Student: The target is a DUF4440 domain-containing protein from Burkholderiales, possibly just one domain of it. The site is a face of beta strands with neighbouring loops, and the binder is a two-helix miniprotein of 63 residues.

Target: MNLNLNLNQAIEKLQTLCRQGDAAVLHREMFCADCSINGEGTPVITVGGDLLPMLTDMLKITPHLSIRSVRTVAINEGAAITWLEWTSPPAGGAGDQIAMRSLTAWRKEQDGWRIAADMYGFGPFAGN

Starting binder: MSKKKKKELEKQLKEAEKAYKELREFAYEAVKKNGDEEVVEEFDKELMQMLKKHIKMIEKKYE

Modelled complex:
């Protein structure tokens, strides 16, 4: 099975949709309906439909987002985990890169891979 | 701390633990099926560090 190839295509789609800047399309296409996200810098967990305002804010801050998988591990034909690094210049184009890292669980649904859960931190993974 | 704040703190800590457990379950399934034990240990170690930072943020909000 070419699980790594199919997941790489999902990561490329995620990056493309982030750069297109439509948070509703991004949410519908790339996130499971029950997806939870939490991490460094926020005191709350964001679930399901509440992801939409979070994604809207992210896309405003990082209009030229790049996403790289540092490591991908297939669990089975319908599940995977990835170490993702997210980088962007700031929205004004000047200044230091914005960098984040996430540990992301993926689930394959009827029409593609979607993010099922994600925990994130600031900066890249160690040893990068 | 008010009773309302304490209840909300406990809710947020439970949700953070649930999120951590969900991600850890994905990693442990990889060990069971593929024998990728070292890789999954690295995933869980990083995940635990992220969780600890998130929990500190939650606790600070409700001090």
């Amino acid at each position: 099975m070419n699980l790594n190839l199919n997941l790489n295509q999902a990561i490329e789609k995620l990056q493309t949709l982030c750069r297109q800047g439509d948070a509703a399309v991004l949410h519908r296409e790339m996130f499971c309906a029950d997806c939870s996200i939490n991490g460094e810098g926020t005191p709350v967990i964001t679930v399901g439909g509440d992801l939409l305002p979070m994604l809207t804010d992210m896309l405003k801050i990082t209009p030229h987002l790049s996403i790289r998988s540092v490591r991908t591990v297939a669990i089975n034909e319908g599940a995977a985990i990835t170490w993702l690094e997210w980088t962007s210049p700031p929205a004004g184009g000047a200044g230091d890169q914005i960098a984040m890292r996430s540990l992301t669980a993926w689930r394959k649904e009827q029409d593609g891979w979607r993010i099922a859960a994600d925990m994130y931190g600031f900066g890249p993974f160690a040893g990068n | 701390m008010s009773k309302k704040k304490k209840k909300e703190l406990e809710k947020q800590l439970k949700e953070a633990e649930k999120a951590y457990k969900e991600l850890r379950e994905f990693a442990y399934e990889a060990v069971k099926k593929n024998g990728d034990e070292e890789v999954v240990e690295e995933f869980d170690k990083e995940l635990m560090q992220m969780l600890k930072k998130h929990i500190k943020m939650i606790e600070k909000k409700y001090e």

Tutor: All the structures and binding changes here are computed predictions, not observations. Each variant is compared with the parent, the best design so far.

Student: What's the verdict on Y20Q/E29F/L47F/I58V?

Tutor: Very unfavourable, with much weaker predicted binding. The binder's Leu47 originally rests against target Leu103 and Met119, and Ile58 against Pro43, while Tyr20 and Glu29 only graze the surface. Phenylalanine may crowd position 47, but the variant can't be placed reliably, so the cause stays open.

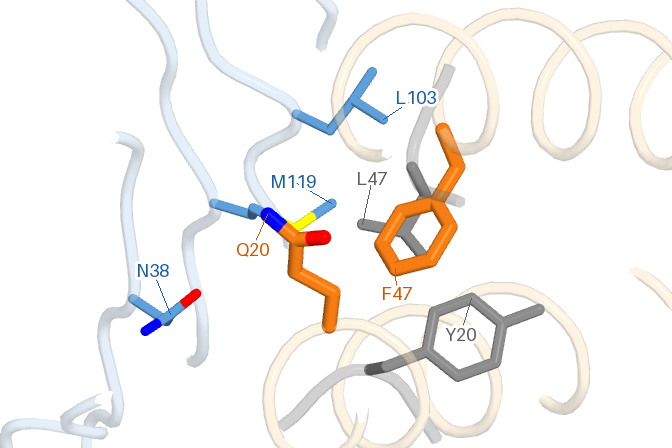
L47F and Y20Q near target Asn38, Leu103 and Met119, with old side chains gray, new ones orange and target residues blue. In every panel, a dashed line is a polar contact in that particular model; the discussion ignores those that don't recur across predictions.

Student: If we introduce E29H/N34H/F43Y/M57Y, should we expect improvement?

Tutor: No, expect a steep decline. In the parent, Asn34 hydrogen-bonds to the target's Ala74 backbone, and Phe43 sits on target Ile81, Trp83 and Leu103. A hydroxyl might be unwelcome on that greasy patch, though with four swaps and no dependable pose, that's conjecture.

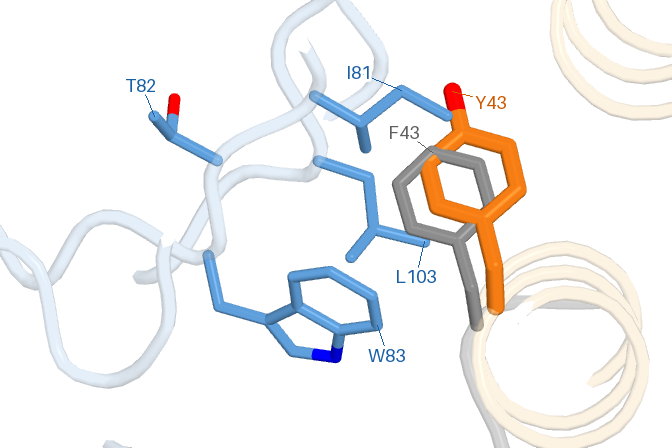
F43Y beside target Ile81, Trp83 and Leu103.

Student: Does Y20L/L51Q/H54Y/I58M reduce the binder's hold?

Tutor: Yes, the predicted hold is reduced. The binder's His54 hydrogen-bonds to target Asn38 and the backbones of Gly39 and Thr42, whereas tyrosine touches that region without those bonds. Position 58 also loses target Pro43, though Gln51 keeps Met119. Either loss could contribute.

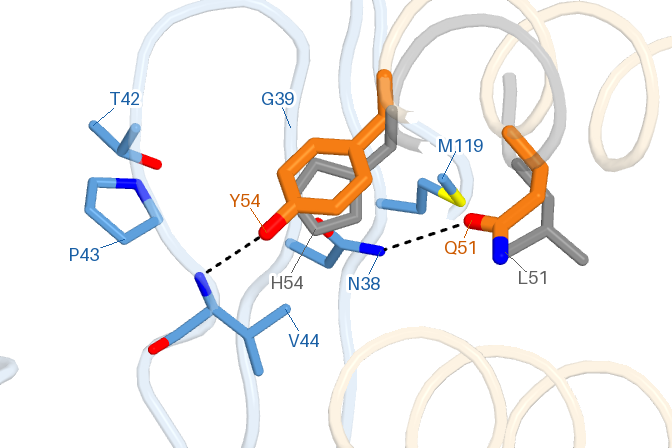
H54Y and L51Q near target Asn38, Gly39, Thr42 and Met119.

Student: How would F26L change engagement with the target?

Tutor: It weakens the modelled engagement. Phe26, on the binder's first helix, spans target Ile75, Ile81 and Ala105, but leucine reaches only Ile75. Both are hydrophobic, so the ring's breadth probably matters.

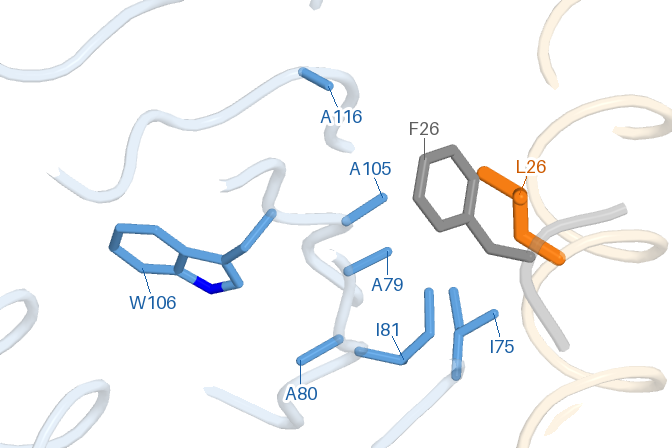
F26L among target Ile75, Ile81 and Ala105.

Student: Does the K53F variant bind more tightly than the parent?

Tutor: No, less tightly, by prediction. The binder's Lys53 lies against target Glu40, with the like-charged Arg101 nearby. Phenylalanine keeps the Glu40 contact and removes that repulsion, but giving up a positive charge beside the glutamate may cost more.

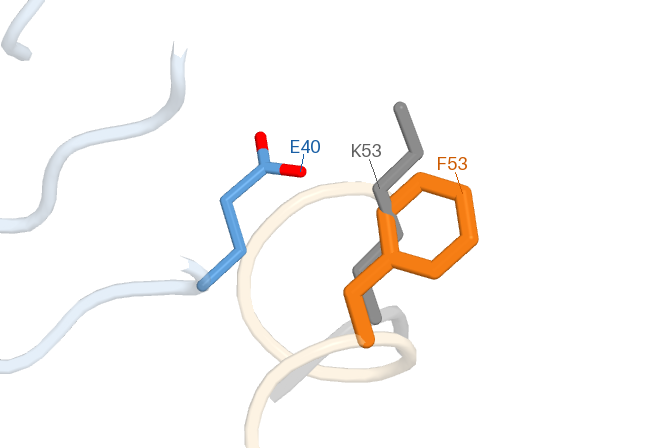
K53F beside target Glu40.

Student: If we swap in E22I, does the binder hold on any differently?

Tutor: Yes, it's predicted to hold on better, and this becomes the parent. Both side chains touch target Ala117, whose methyl group plausibly suits isoleucine better than a charged glutamate. The binder's Ala19 also gains a backbone hydrogen bond with target Ser36, and Leu23 reaches Thr104, although Glu15 and His54 shed some contacts.

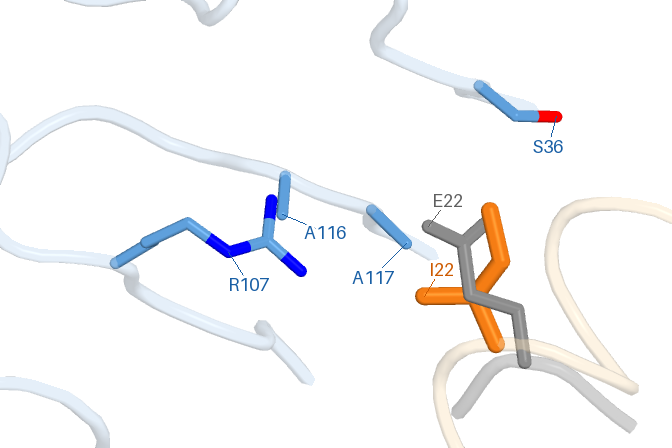
E22I near target Ser36, Ala116 and Ala117.

Student: What's the verdict on A16I/F26Y/N34Q/E46G?

Tutor: Strongly unfavourable in the prediction, with no trustworthy pose. Glycine removes the binder's salt bridge from Glu46 to target Arg101 and tends to loosen helices. Phe26's hydrophobic contacts and Asn34's hydrogen bond are also at stake, so no single swap can be blamed.

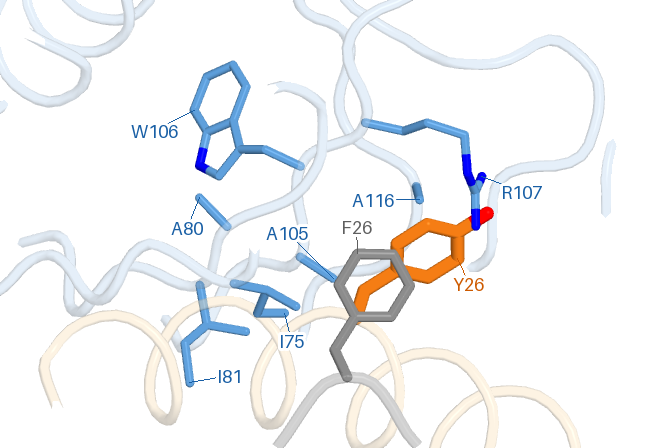
F26Y near target Ile75, Ile81 and Ala105, with the variant laid onto the parent's pose.

Student: Should we expect A16Q/A19G/E29V/L51I to improve the binder?

Tutor: No, expect a large decline. Gln16 gains hydrogen bonds to target Asn38, Val29 meets Ile75 and Ile51 keeps Met119. However, Gly19 loses alanine's snug contact with target Ser36 and Asn38, along with the backbone bond. That loss and a floppier helix may outweigh the gains.

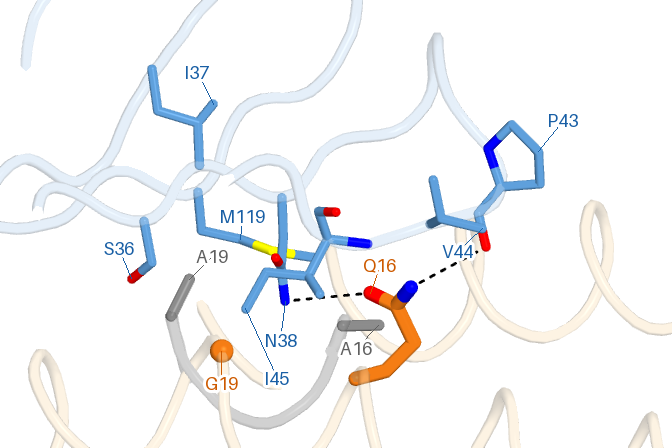
A16Q and A19G near target Ser36, Ile37 and Asn38.

Student: Does E15Q/E25N/H54S/M57F reduce the hold?

Tutor: No, the computed hold becomes firmer, and all four swaps pass into the new parent. Ser54 keeps histidine's bond to the target's Gly39 backbone and adds one to Asn38, which His54 no longer makes in the E22I design. Gln15 settles against target Val47, Phe57 touches Gly41 but lets go of Glu40, and Asn25 has no lasting contact. A small hydroxyl seems suited to position 54, but the credit can't be divided.

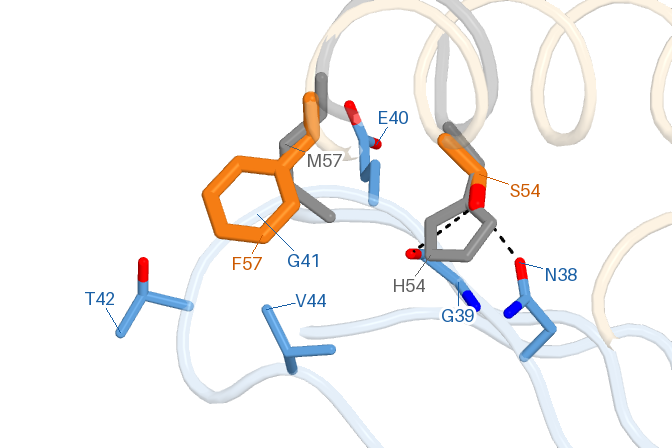
H54S and M57F along target Asn38, Gly39, Glu40 and Gly41.

Student: How would L23R change engagement?

Tutor: It greatly weakens predicted engagement. The binder's Leu23 nestles among target Thr104, Ala105, Ala117, Asp118 and Met119. Arginine retains Met119 and bonds to the backbones of Ser36 and Asp118, but the binder shifts, pulling Ile22 off Ala117. A long, charged side chain apparently can't fill leucine's place.

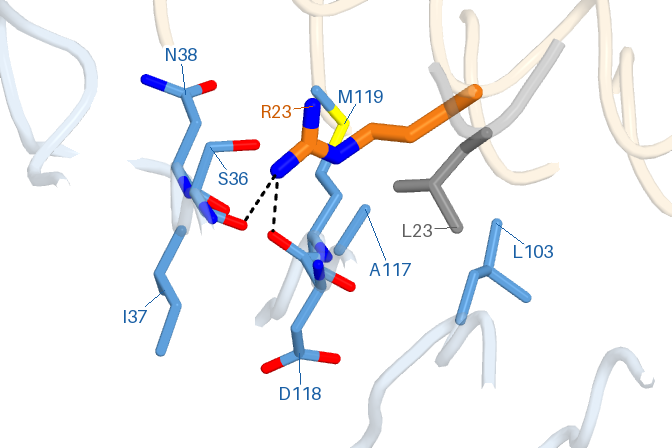
L23R near target Ser36, Ala117, Asp118 and Met119.

Student: Does the E37Q variant bind more tightly than the parent?

Tutor: No, about as tightly in the model, so the parent stays. Neither side chain at this position on the binder's second helix makes lasting target contact, which probably explains why the charge matters little.

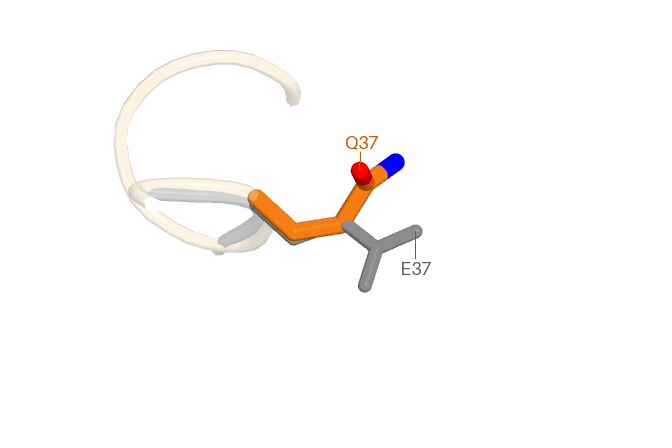
E37Q, with no target residue close enough to draw.

Student: With D36E/F43N/L51Y/S54L, does the binder hold on any differently?

Tutor: Yes, it's predicted to lose much of its hold. Asn43 only skims target Ile81, Trp83 and Leu103, which phenylalanine covers. Tyr51 mostly leaves Met119, and Leu54 cannot make serine's bonds to Asn38 and Gly39. Both hydrophobic and polar contacts suffer, so the blame may be shared.

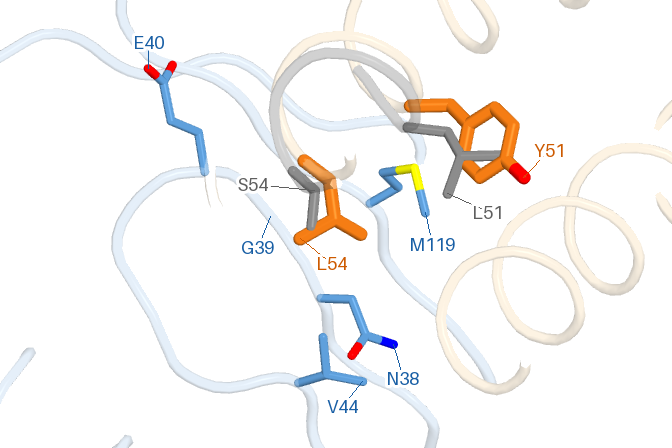
S54L and L51Y near target Asn38, Gly39 and Met119.

Student: What's the verdict on K11Y/M50I/S54T/E59K?

Tutor: Neutral. Predicted binding is essentially unchanged, and the swaps aren't kept. Ile50 preserves methionine's contacts with target Arg101, Leu103, Met119 and Tyr120. Thr54 trades serine's hydrogen bonds for one to the Glu40 backbone, Tyr11 reaches target Thr46, and Lys59 makes no lasting contact. The interface swaps look tolerated, though gains and losses could cancel.

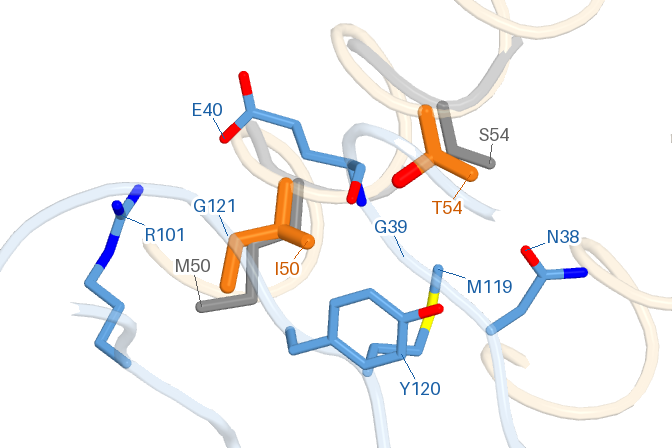
M50I and S54T near target Gly39, Glu40, Arg101 and Met119.

Student: If we introduce L23I, should we expect improvement?

Tutor: No, expect a sharp decline. Isoleucine keeps target Ala117, Asp118 and Met119 but misses Thr104 and Ala105. It matches leucine in size and greasiness yet branches nearer the backbone, so this spot seems to select for shape.

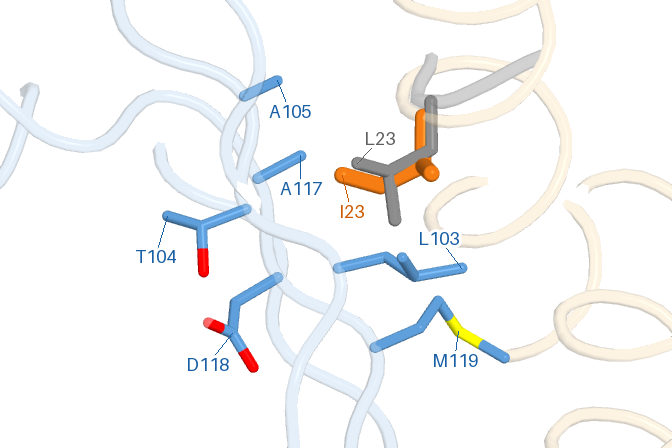
L23I among target Thr104, Ala105, Ala117 and Met119.

Student: Does F26A/A30S/F43K/K53F reduce the hold?

Tutor: Yes, the predicted hold drops greatly, and no credible pose emerges. The binder loses both rings that flank target Ile81, plus the salt bridge Lys53 makes with target Glu40 in this parent. Putting lysine on a hydrophobic patch probably adds to the cost.

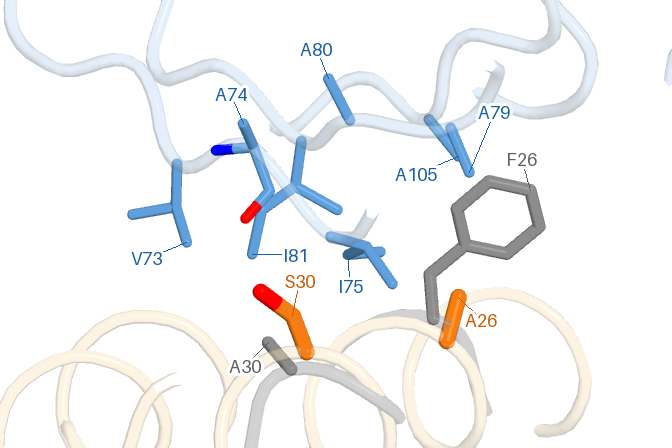
F26A and A30S near target Val73, Ile75 and Ile81, with the variant laid onto the parent's pose.

Student: How would Q15H/F26E/A30M/F57M change engagement?

Tutor: Modelled engagement weakens greatly, and the binder moves. Glu26 abandons target Ile75, Ile81 and Ala105, merely brushing Ser36, Ala116 and Ala117. His15, Met30 and Met57 find new partners, but Ile22 loses Ala117. The result is consistent with a charge being unsuited to Phe26's place, though that swap isn't isolated.

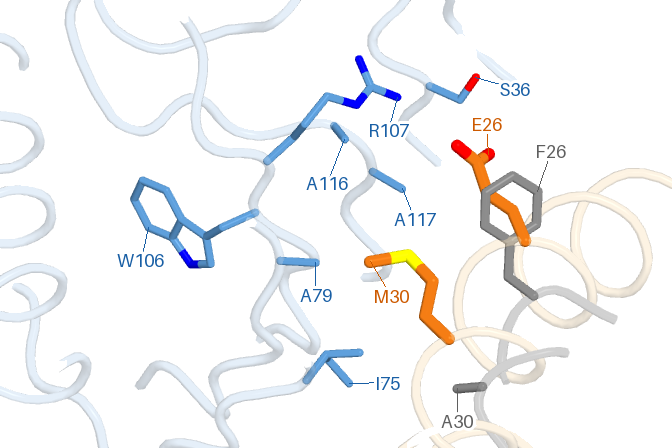
F26E and A30M near target Ile75, Ala79 and Ala117, with the old binder laid onto the new pose.

Student: Does A19V/F26A/F43I/E46P bind more tightly than the parent?

Tutor: No, far less tightly, by prediction. Val19 adds contact with target Asn38, and Ile43 keeps phenylalanine's partners. But Ala26 hardly reaches Ile75 and Ile81, while Pro46 forfeits the Arg101 salt bridge and may kink the second helix. Those two are the likeliest causes.

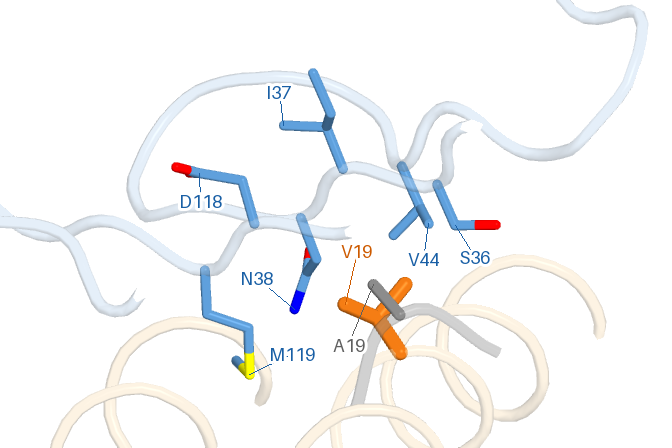
A19V beside target Ser36, Ile37 and Asn38.

Student: Which design comes out best overall?

Tutor: The one carrying E15Q/E22I/E25N/H54S/M57F, which is predicted to bind better than the start, with a confidently modelled interface.

Final binder: MSKKKKKELEKQLKQAEKAYKILRNFAYEAVKKNGDEEVVEEFDKELMQMLKKSIKFIEKKYE

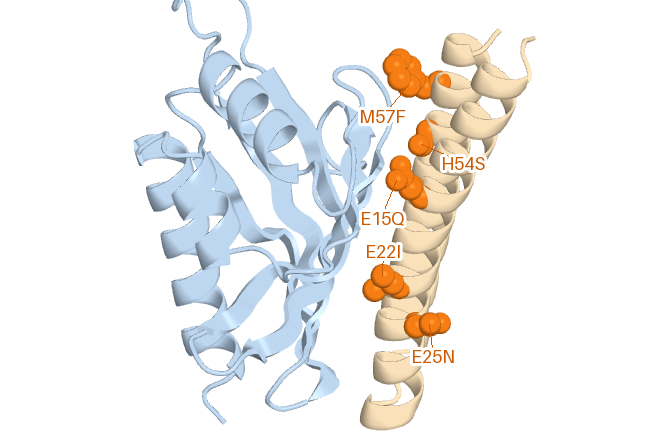
The whole final complex, with the target pale blue, the binder pale orange and side chains that differ from the start as orange spheres.

Student: So what does this target want from a binder?

Tutor: The predictions favor a well-fitted hydrophobic core. Single swaps support leucine at binder position 23, between target Ala105 and Met119, phenylalanine at 26, over Ile75 and Ile81, and isoleucine at 22, against Ala117. They also favor lysine over phenylalanine at 53, beside target Glu40.

The remaining preferences are less certain, resting on contacts and combined swaps. The binder's Phe43, Leu47, Met50 and Leu51 supply hydrophobic cover from target Trp83 across Leu103 to Met119, with isoleucine apparently acceptable at 50. Around them, the predictions favor alanine at 19, asparagine at 34 for the target's Ala74 backbone, glutamates at 42 and 46 for Arg71 and Arg101, and a small hydroxyl-bearing residue at 54 near Gly39.

They argue against shrinking Phe26, reshaping Leu23, putting charges into the core, or placing glycine or proline in the helices. New hydrogen bonds don't appear to compensate when the core loses its fit.